Mutations in a nanobody against a betaproteobacterial protein

The target is the 17.2 kDa protein 1 in the RecA 5' region, from Betaproteobacteria.

Target sequence: MLQNISKKFIDQNFLLGVAESCTGGLLAKKITDESGSSSWFDCGFVTYSNESKIRMLGVNIESIEEFGAVSREVAQEMAIGVQKNSRAIFSISITGIAGPNGGSLEKPVGTVHVCFAFKENVLKDYKLELSGERSSIREQTVSFIIEELDKLTFSDQI

Starting nanobody, numbered sequentially rather than by an antibody scheme: QVQLVESGGGSVQAGGSLRLSCAASGRTSDIKRMAWFRQAPGKERENVAVIIVKYNALYYAESVKGRFTISRDNAKNTVYLQMNSLKPEDTAVYYCAADTSDSSLYTEESDYAYWGQGTQVTVSS

Modelled complex:
């Protein structure tokens, strides 16, 4: 999967950037597991606190206050923020509740928002409803992203 | 090799709710994602919601976010669309679709190989 993903980015001369909260850098680690990743991966932001989302990625404080840090809106702002603060033209953001604490009725443990953005526009955004332990939720999130990237095509109609 | 049958359509006043069902039969273990599309009179068919089975990953079109919920039952043979706070512009034929190829992130009609016959939803003002 990673070899196919890297080829697609390299062939287009696109750089990928990521923003992670609940996964703590696991996506960036997965991307960089193969040598030569510097030719298509620009950077990763680990914005674990709300303040870091605001300061590093320019997430709007009002979005965090209104929708929470684990939300579609904040995930979208995180992904756009990656592109504004890096050389990446394609970005992926993750914000979620890996547990065992932090869940609510409306946003239970396993709630994870993922956003894919391209040329400063949201392509896709997902709400994952995952089960399992903290480490499993983080691993499933990364596996989902890698599988969706593997299926992605970079047509002008994307 | 996959058959999809929608049900639950009908007429409702604006602000009301409906729940659509899509029963899948045949080689349902091959299904990787299921989706709801809709087609209003004189318009192209558009994606409404998607569920990616493996991760229970949910996607919604902008026009329905916060109002519609896609879900899948424990038997994994039926997908639902709970439609709340319905508006006249939600009036359309709603179609269930399934993909077995695991090939695309896109919400395009062409991403889905299997289709139901559709169920009418009418929302009066």
């Amino acid at each position: 999967m990673l070899q196919n993903i890297s080829k697609k980015f390299i062939d287009q001369n696109f750089l990928l950037g990521v923003a992670e909260s609940c996964t703590g850098g696991l996506l960036a680690k997965k991307i960089t597991d193969e040598s030569g990743s510097s030719s298509w991966f620009d950077c990763g932001f680990v914005t674990y606190s709300n303040e870091s989302k605001i300061r590093m990625l320019g997430v709007n404080i009002e979005s965090i206050e209104e929708f929470g840090a684990v939300s579609r809106e904040v995930a979208q702002e995180m992904a756009i923020g990656v592109q504004k603060n890096s050389r990446a033209i394609f970005s992926i953001s993750i914000t979620g509740i890996a547990g065992p604490n932090g869940g609510s009725l409306e946003k239970p443990v396993g709630t994870v928002h993922v956003c894919f953005a391209f040329k400063e526009n949201v392509l896709k955004d997902y709400k994952l409803e995952l089960s399992g332990e903290r480490s499993s939720i983080r691993e499933q999130t990364v596996s989902f992203i890698i599988e969706e990237l593997d299926k992605l095509t970079f047509s002008d109609q994307i | 090799q996959v058959q999809l049958v929608e049900s639950g359509g009908g007429s409702v006043q604006a602000g009301g709710s409906l729940r659509l069902s899509c029963a899948a039969s045949g080689r349902t273990s091959d299904i990787k994602r299921m989706a709801w599309f809709r087609q209003a009179p004189g318009k192209e068919r558009e994606n409404v919601a998607v569920i990616i089975v493996k991760y229970n990953a949910l996607y919604y079109a902008e026009s329905v976010k916060g109002r519609f919920t896609i879900s899948r039952d424990n038997a994994k043979n039926t997908v639902y669309l709970q439609m709340n706070s319905l508006k006249p512009e939600d009036t359309a034929v709603y179609y269930c679709a399934a993909d077995t190829s695991d090939s695309s992130l896109y919400t395009e009609e062409s991403d889905y190989a299997y289709w139901g016959q559709g169920t009418q939803v009418t929302v009066s003002s």

All structures and effects on binding described here come from computational prediction, not from laboratory measurement.

The first step mutates the nanobody's leucine 58 to isoleucine, leucine 105 to glutamate and glutamate 109 to tyrosine. Predicted affinity is lower than for the starting design, which remains the template, the best design so far. In CDR2, Ile58 keeps the backbone hydrogen bond to target Lys127 and the packing against Glu129. In CDR3, position 105 only grazes the target and 109 makes no lasting contact, so no single cause stands out.

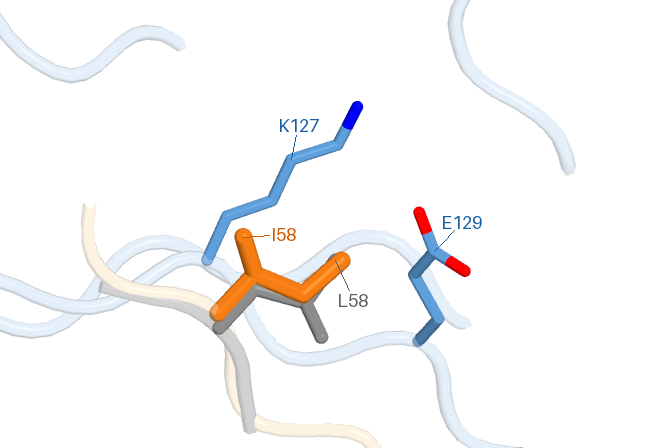
Leucine 58 to isoleucine, with the old side chain gray, the new one orange, and target Lys127 and Glu129 blue. The close-ups each come from a single predicted structure, whose polar contacts are dashed; a bond that most other predictions lack is treated as absent in the text.

Should tyrosine 55 be changed to alanine, leucine 58 to phenylalanine and leucine 105 to methionine, recognition is predicted to deteriorate sharply. The template's Tyr55, in CDR2, lies against target helix residues Gln140, Ser143, Phe144 and Glu147, and hydrogen bonds to Glu147. Alanine could cover little of this surface, but the variant cannot be placed reliably and the other mutations may contribute.

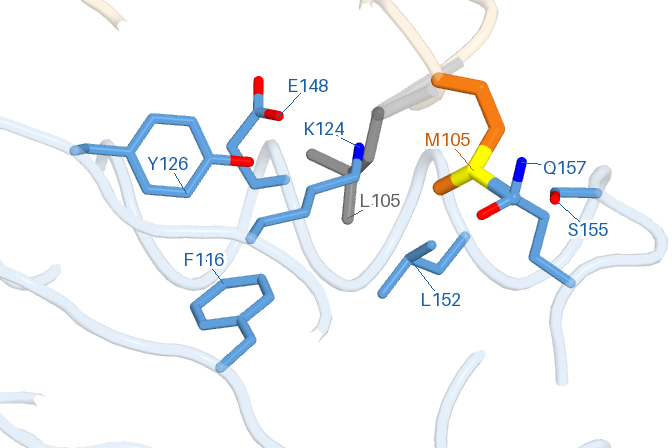
Leucine 105 to methionine, with target residues including Lys124, Tyr126, Glu148 and Leu152.

With asparagine 56 changed to glycine, tyrosine 59 to arginine and serine 103 to lysine, the modelled hold on the target is looser than the template's. Gly56 retains the backbone hydrogen bond to target Glu129 but gives up asparagine's additional hydrogen bond and packing. Arg59 rests against target Lys124 and Tyr126, bringing two positive charges together, while Lys103 finds no steady partner. Either CDR2 change could account for the loss.

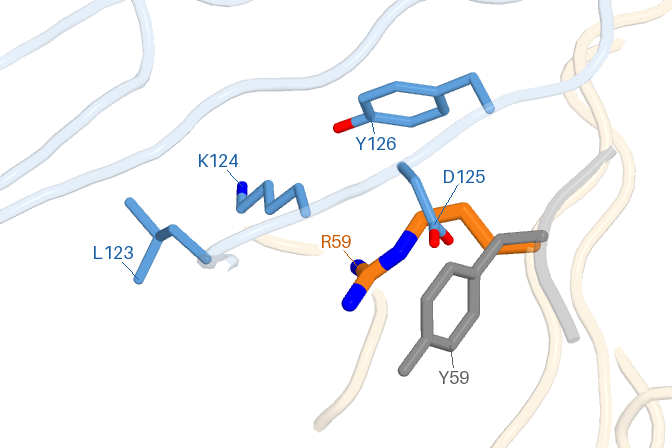
Tyrosine 59 to arginine, with target Leu123, Lys124, Asp125 and Tyr126.

Computed affinity after mutating tyrosine 55 to valine turns out far lower. No dependable binding geometry emerges, and this time one mutation is responsible. The short, branched valine presumably cannot replace a ring that spreads over the target helix and hydrogen bonds to its Glu147. Hydrophobicity alone appears insufficient here.

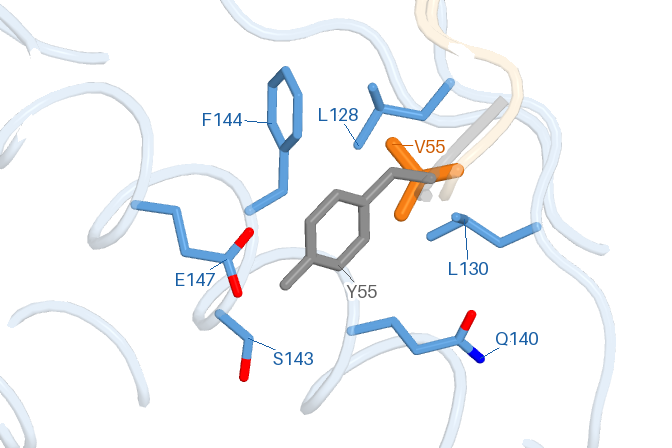
Tyrosine 55 to valine, with target residues including Gln140, Ser143, Phe144 and Glu147.

The binder bearing the mutations arginine 33 to leucine, alanine 57 to serine and aspartate 102 to asparagine is predicted to engage the target much less tightly than the template does. Its placement is uncertain. In the template, Ala57 sits against target Leu128 and Phe144, a nonpolar patch likely to disfavor a hydroxyl, and Asp102 forms a salt bridge with target Lys151 that asparagine cannot make. These costs may outweigh any relief from removing the binder's positive Arg33 near that lysine.

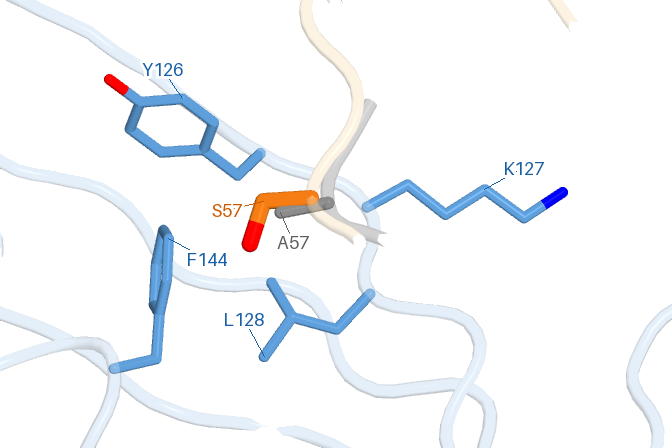
Alanine 57 to serine, laid onto the template's pose, with target Tyr126, Lys127, Leu128 and Phe144.

Change asparagine 56 to isoleucine, alanine 57 to valine and tyrosine 106 to tryptophan, and the result is a steep decline in predicted binding. With no trustworthy complex, only the old contacts offer clues. Isoleucine lacks the amide that suits target Glu129, valine may crowd target Leu128 and Phe144, and tryptophan adds bulk where the binder's Tyr106 meets target Lys124.

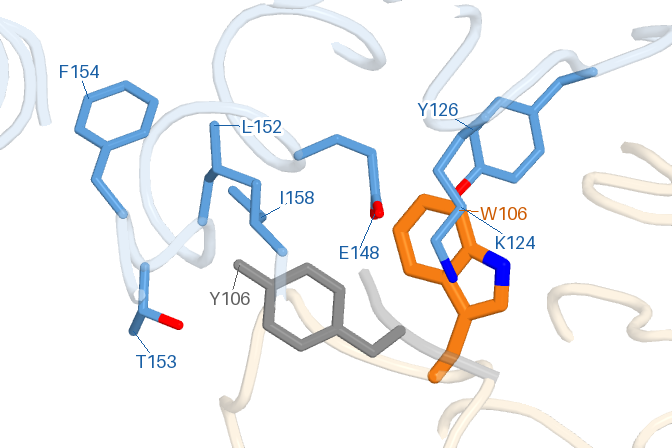
Tyrosine 106 to tryptophan, laid onto the template's pose, with target residues including Lys124, Tyr126 and Glu148.

For the aspartate 111 to glutamate variant, predicted affinity is similar to the template's. Neither acid makes steady contact with the target from this CDR3 position. A hydrogen bond appears between the backbone of binder Ser104 and target Lys124 without evident benefit, and the mutation is not kept.

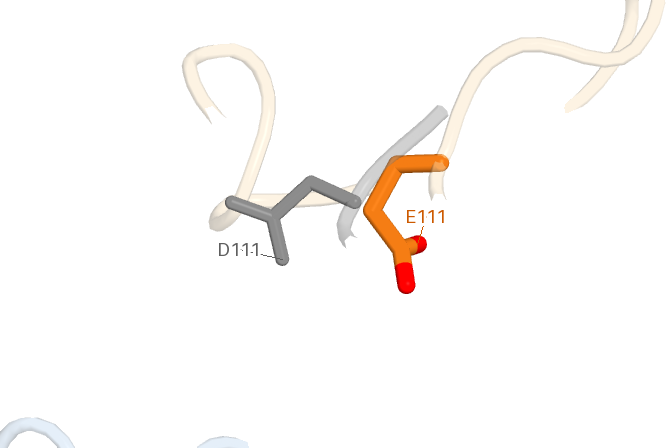
Aspartate 111 to glutamate, with no target residue near enough to draw.

Should leucine 105 be changed to alanine, recognition is expected to continue essentially unaltered. The leucine only brushes target Lys124, Tyr126, Glu148 and Leu152, so it probably has little to lose by being shortened. Alanine makes no lasting contact, while binder Ser104 gains a hydrogen bond to the backbone of target Lys151. The template stays as it is.

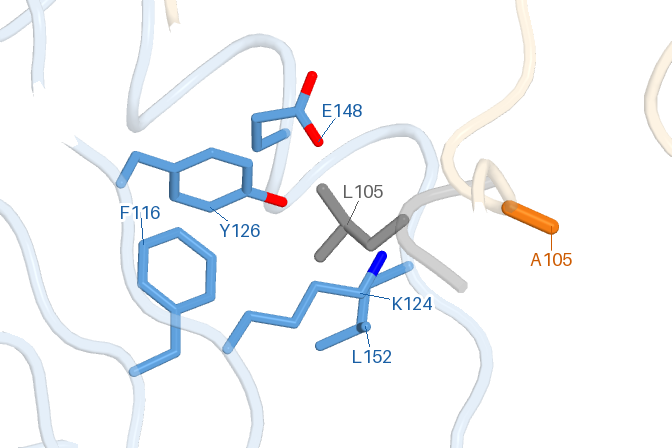
Leucine 105 to alanine, with target Phe116, Lys124, Tyr126, Glu148 and Leu152.

Judged against the template, the serine 104 to lysine variant has a firmer predicted hold on the target. The contacts do not explain this, since both side chains merely skim target Lys151 from CDR3. Lys104 is carried forward in the new template.

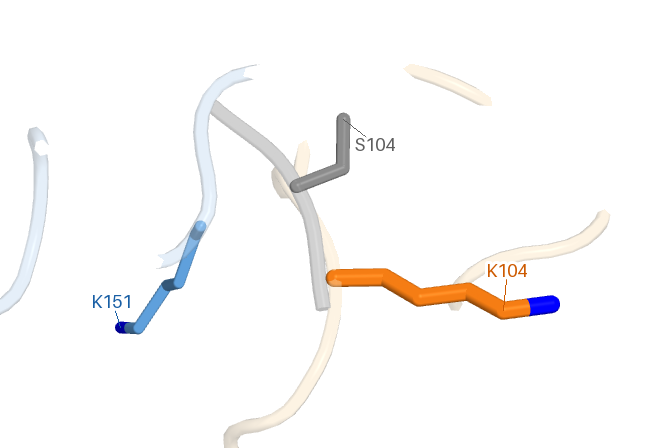
Serine 104 to lysine, with target Lys151.

Modelled affinity after mutating leucine 58 to arginine turns out lower. The backbone hydrogen bond to target Lys127 survives, and packing against target Glu129 gives way to a salt bridge with it. Charged groups must shed some water to pair, so the bridge may be worth less than the leucine's fit against the strand. Leu58 is retained.

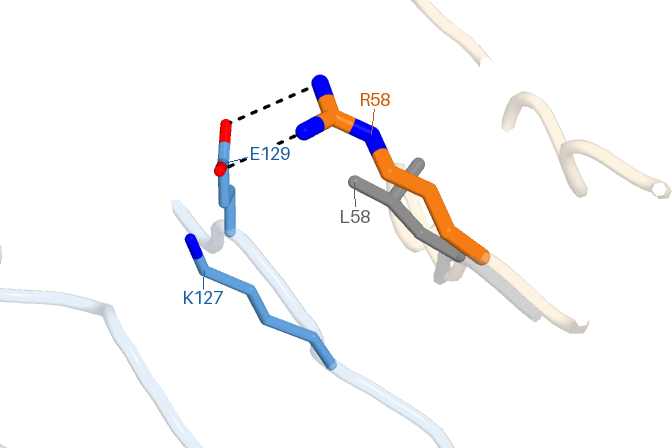
Leucine 58 to arginine, with target Lys127 and Glu129.

The binder bearing the mutations arginine 33 to tyrosine, serine 101 to threonine and glutamate 109 to proline is predicted to engage the target more tightly than the template does. In CDR1, Tyr33 replaces a positive charge near target Lys151 with a hydrogen bond to it. Elsewhere, binder Leu58 gains packing on target Lys127, and the charge of binder Lys65 no longer lies close to target Arg72. Positions 101 and 109 have no steady target contact before or after, which makes Tyr33 the likeliest contributor, though the step does not isolate it. All three mutations enter the template.

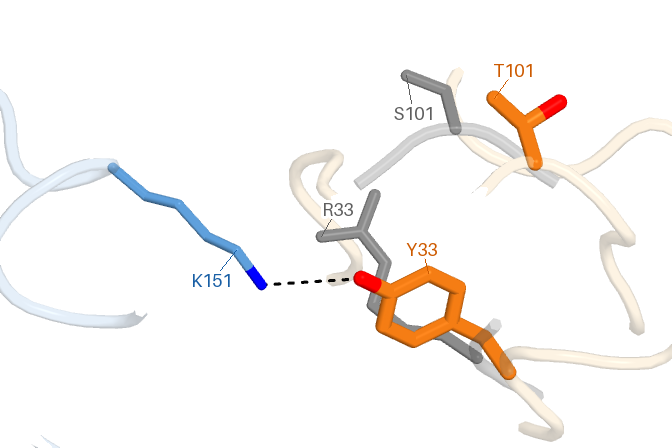
Arginine 33 to tyrosine and serine 101 to threonine, with target Lys151.

Change asparagine 56 to lysine, alanine 57 to glutamine and lysine 104 to asparagine, and what follows is a large drop in predicted binding. The variant finds no convincing position on the target. Lysine may be unable to reproduce Asn56's close hydrogen bonding with target Glu129 despite its complementary charge, and glutamine is long and polar for the space beside target Leu128 and Phe144. The step also removes the binder's favorable Lys104.

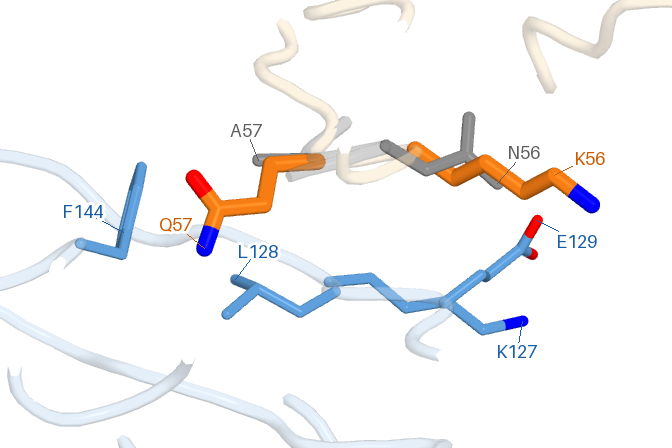
Alanine 57 to glutamine and asparagine 56 to lysine, laid onto the template's pose, with target Lys127, Leu128, Glu129 and Phe144.

For the variant taking tyrosine 55 to methionine, serine 103 to aspartate and tyrosine 106 to leucine, computed affinity is far below the template's. Its bound arrangement is unresolved. In the current template, Tyr106 hydrogen bonds to target Tyr126 and Glu148 and leans on the latter, while Tyr55 covers the target helix. Replacing both tyrosines removes their rings and hydroxyls, a likelier cause than the change at Ser103, which scarcely reaches target Lys151.

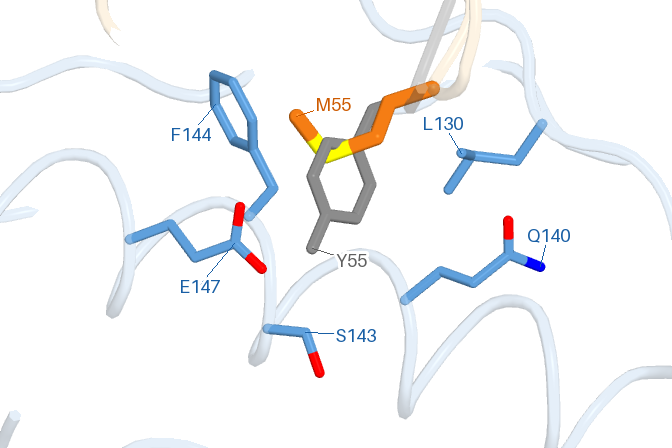
Tyrosine 55 to methionine, laid onto the template's pose, with target Leu130, Gln140, Ser143, Phe144 and Glu147.

Should isoleucine 52 be changed to leucine, asparagine 56 to aspartate and tyrosine 106 to histidine, recognition is predicted to deteriorate greatly. Leu52 packs against target Phe144, but Asp56 keeps only the backbone-to-backbone bond among its hydrogen bonds to target Glu129, and sets one acid beside another. His106 loses the tyrosine's contacts with target Tyr126 and Glu148. Binder Asp102 gains a salt bridge to target Lys151 but also nears the like charge of Glu147. The lost hydrogen bonds plausibly outweigh the gains.

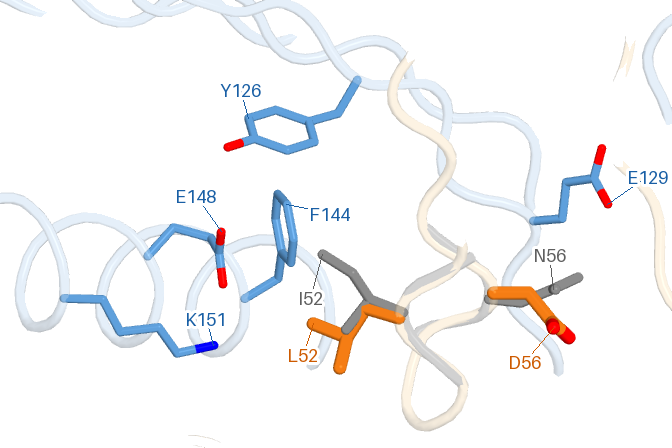
Asparagine 56 to aspartate and isoleucine 52 to leucine, with target Tyr126, Glu129, Phe144, Glu148 and Lys151.

With asparagine 56 changed to aspartate, leucine 105 to tyrosine and tyrosine 106 to leucine, the modelled hold is much looser than the template's. No reliable complex is obtained. As in the preceding step, the binder loses both the amide facing target Glu129 and the tyrosine linking target Tyr126 and Glu148, so their shares cannot be separated. A tyrosine one position earlier evidently does not make up the loss.

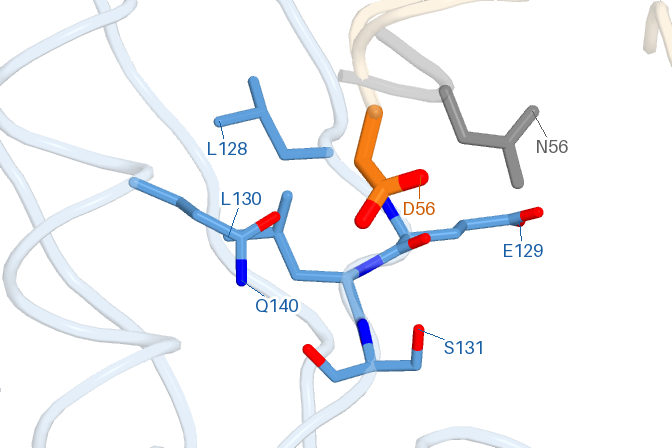
Asparagine 56 to aspartate, laid onto the template's pose, with target residues including Leu128, Glu129 and Leu130.

Predicted affinity after mutating tyrosine 55 to arginine turns out much lower. Arg55 makes a salt bridge with target Glu147, hydrogen bonds to Ser143 and still lies against Ser143 and Phe144. However, its packing on target Gln140 and Glu147 is gone, and binder Asn56 and Leu58 lose some of their contacts with the target strand. Together with the valine result, this suggests that the tyrosine's broad, rigid ring both fits the helix and helps seat the neighboring CDR2 residues.

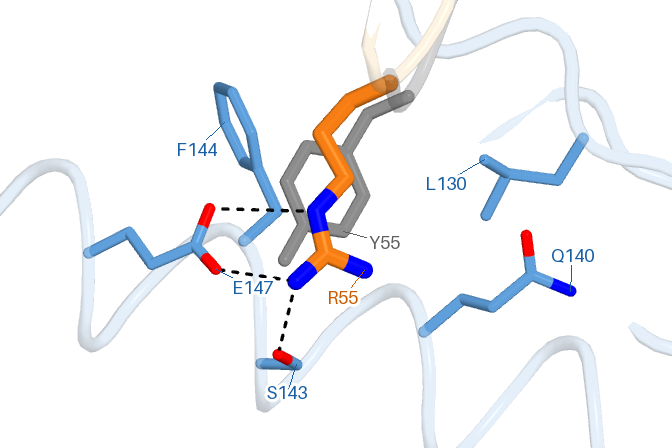
Tyrosine 55 to arginine, with target Leu130, Gln140, Ser143, Phe144 and Glu147.

The binder bearing the mutations aspartate 99 to leucine, glutamate 108 to aspartate and serine 110 to lysine is expected to engage the target more tightly than the template does. None of these CDR3 positions contacts the target steadily in either design. The gains lie elsewhere: binder Ile52 packs against target Tyr126, and target Lys151 receives a salt bridge from binder Asp102 and packing from binder Lys104. An indirect effect on loop shape is plausible, but cannot be assigned to one mutation. All three are kept.

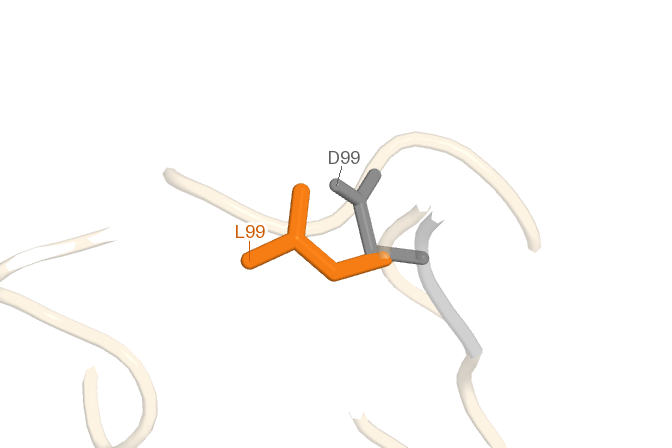
Aspartate 99 to leucine, with no target residue near enough to draw.

Change tyrosine 33 to leucine, isoleucine 52 to leucine and leucine 58 to glycine, and the result is a severe decline in predicted binding. The variant cannot be positioned with confidence. Leu33 has no hydroxyl for target Lys151, and Leu52 alters the shape presented to target Tyr126 and Phe144. Gly58 removes the side chain resting on target Lys127 and Glu129, and may also loosen the backbone that pairs with that strand. The template is unchanged.

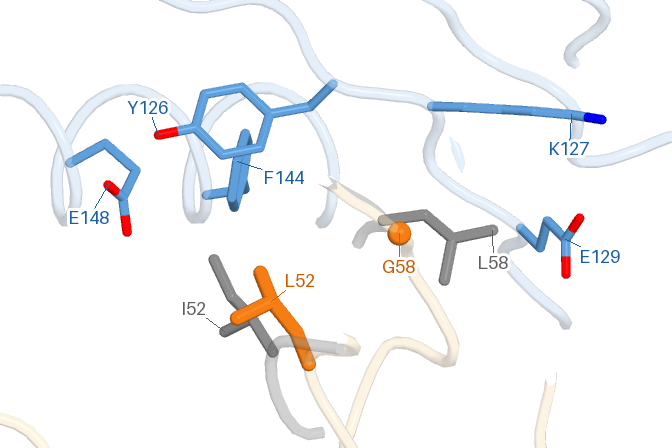
Isoleucine 52 to leucine and leucine 58 to glycine, laid onto the template's pose, with target Tyr126, Lys127, Glu129, Phe144 and Glu148.

The best design overall differs from the start by Tyr33, Leu99, Thr101, Lys104, Asp108, Pro109 and Lys110. It is predicted to bind far better than the starting nanobody, and its interface is modelled with confidence.

Final sequence: QVQLVESGGGSVQAGGSLRLSCAASGRTSDIKYMAWFRQAPGKERENVAVIIVKYNALYYAESVKGRFTISRDNAKNTVYLQMNSLKPEDTAVYYCAALTTDSKLYTDPKDYAYWGQGTQVTVSS

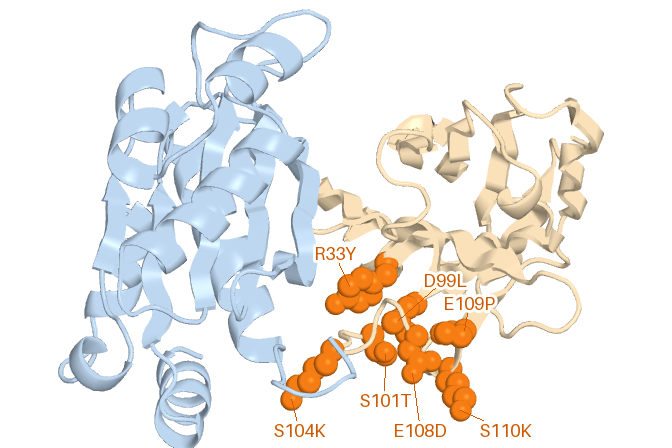
The final complex, with the target pale blue, the binder pale orange and the side chains that differ from the start as orange spheres.

The predictions favor a binder whose CDR2 spans the target's strand at Tyr126 to Glu129 and its helix around Phe144. The clearest preferences, each tested by single mutation, are tyrosine at binder position 55, against the helix, and leucine at 58, along the strand. Combined mutations also point to a neutral amide at 56 for target Glu129 and a small nonpolar residue at 57 for target Leu128 and Phe144. The backbones of binder residues 56 and 58 pair with the strand, while Ile52 adds hydrophobic packing and Lys54, never varied, forms a salt bridge with target Glu147.

Around this core, the favored design surrounds target Lys151 with a neutral hydrogen bonding partner at binder position 33, an acid at 102 and a packing lysine at 104, and keeps a tyrosine at 106 for target Tyr126 and Glu148. CDR3 positions with little direct contact offer room for change, and every step that improves predicted binding includes such a mutation while leaving CDR2 intact. The predictions disfavor shrinking the binder's residue 55 or trading the packing at 55 or 58 for an arginine salt bridge. Less certainly, they also disfavor enlarging Ala57, replacing Asn56 or Tyr106, and placing a positive charge at 59 beside target Lys124.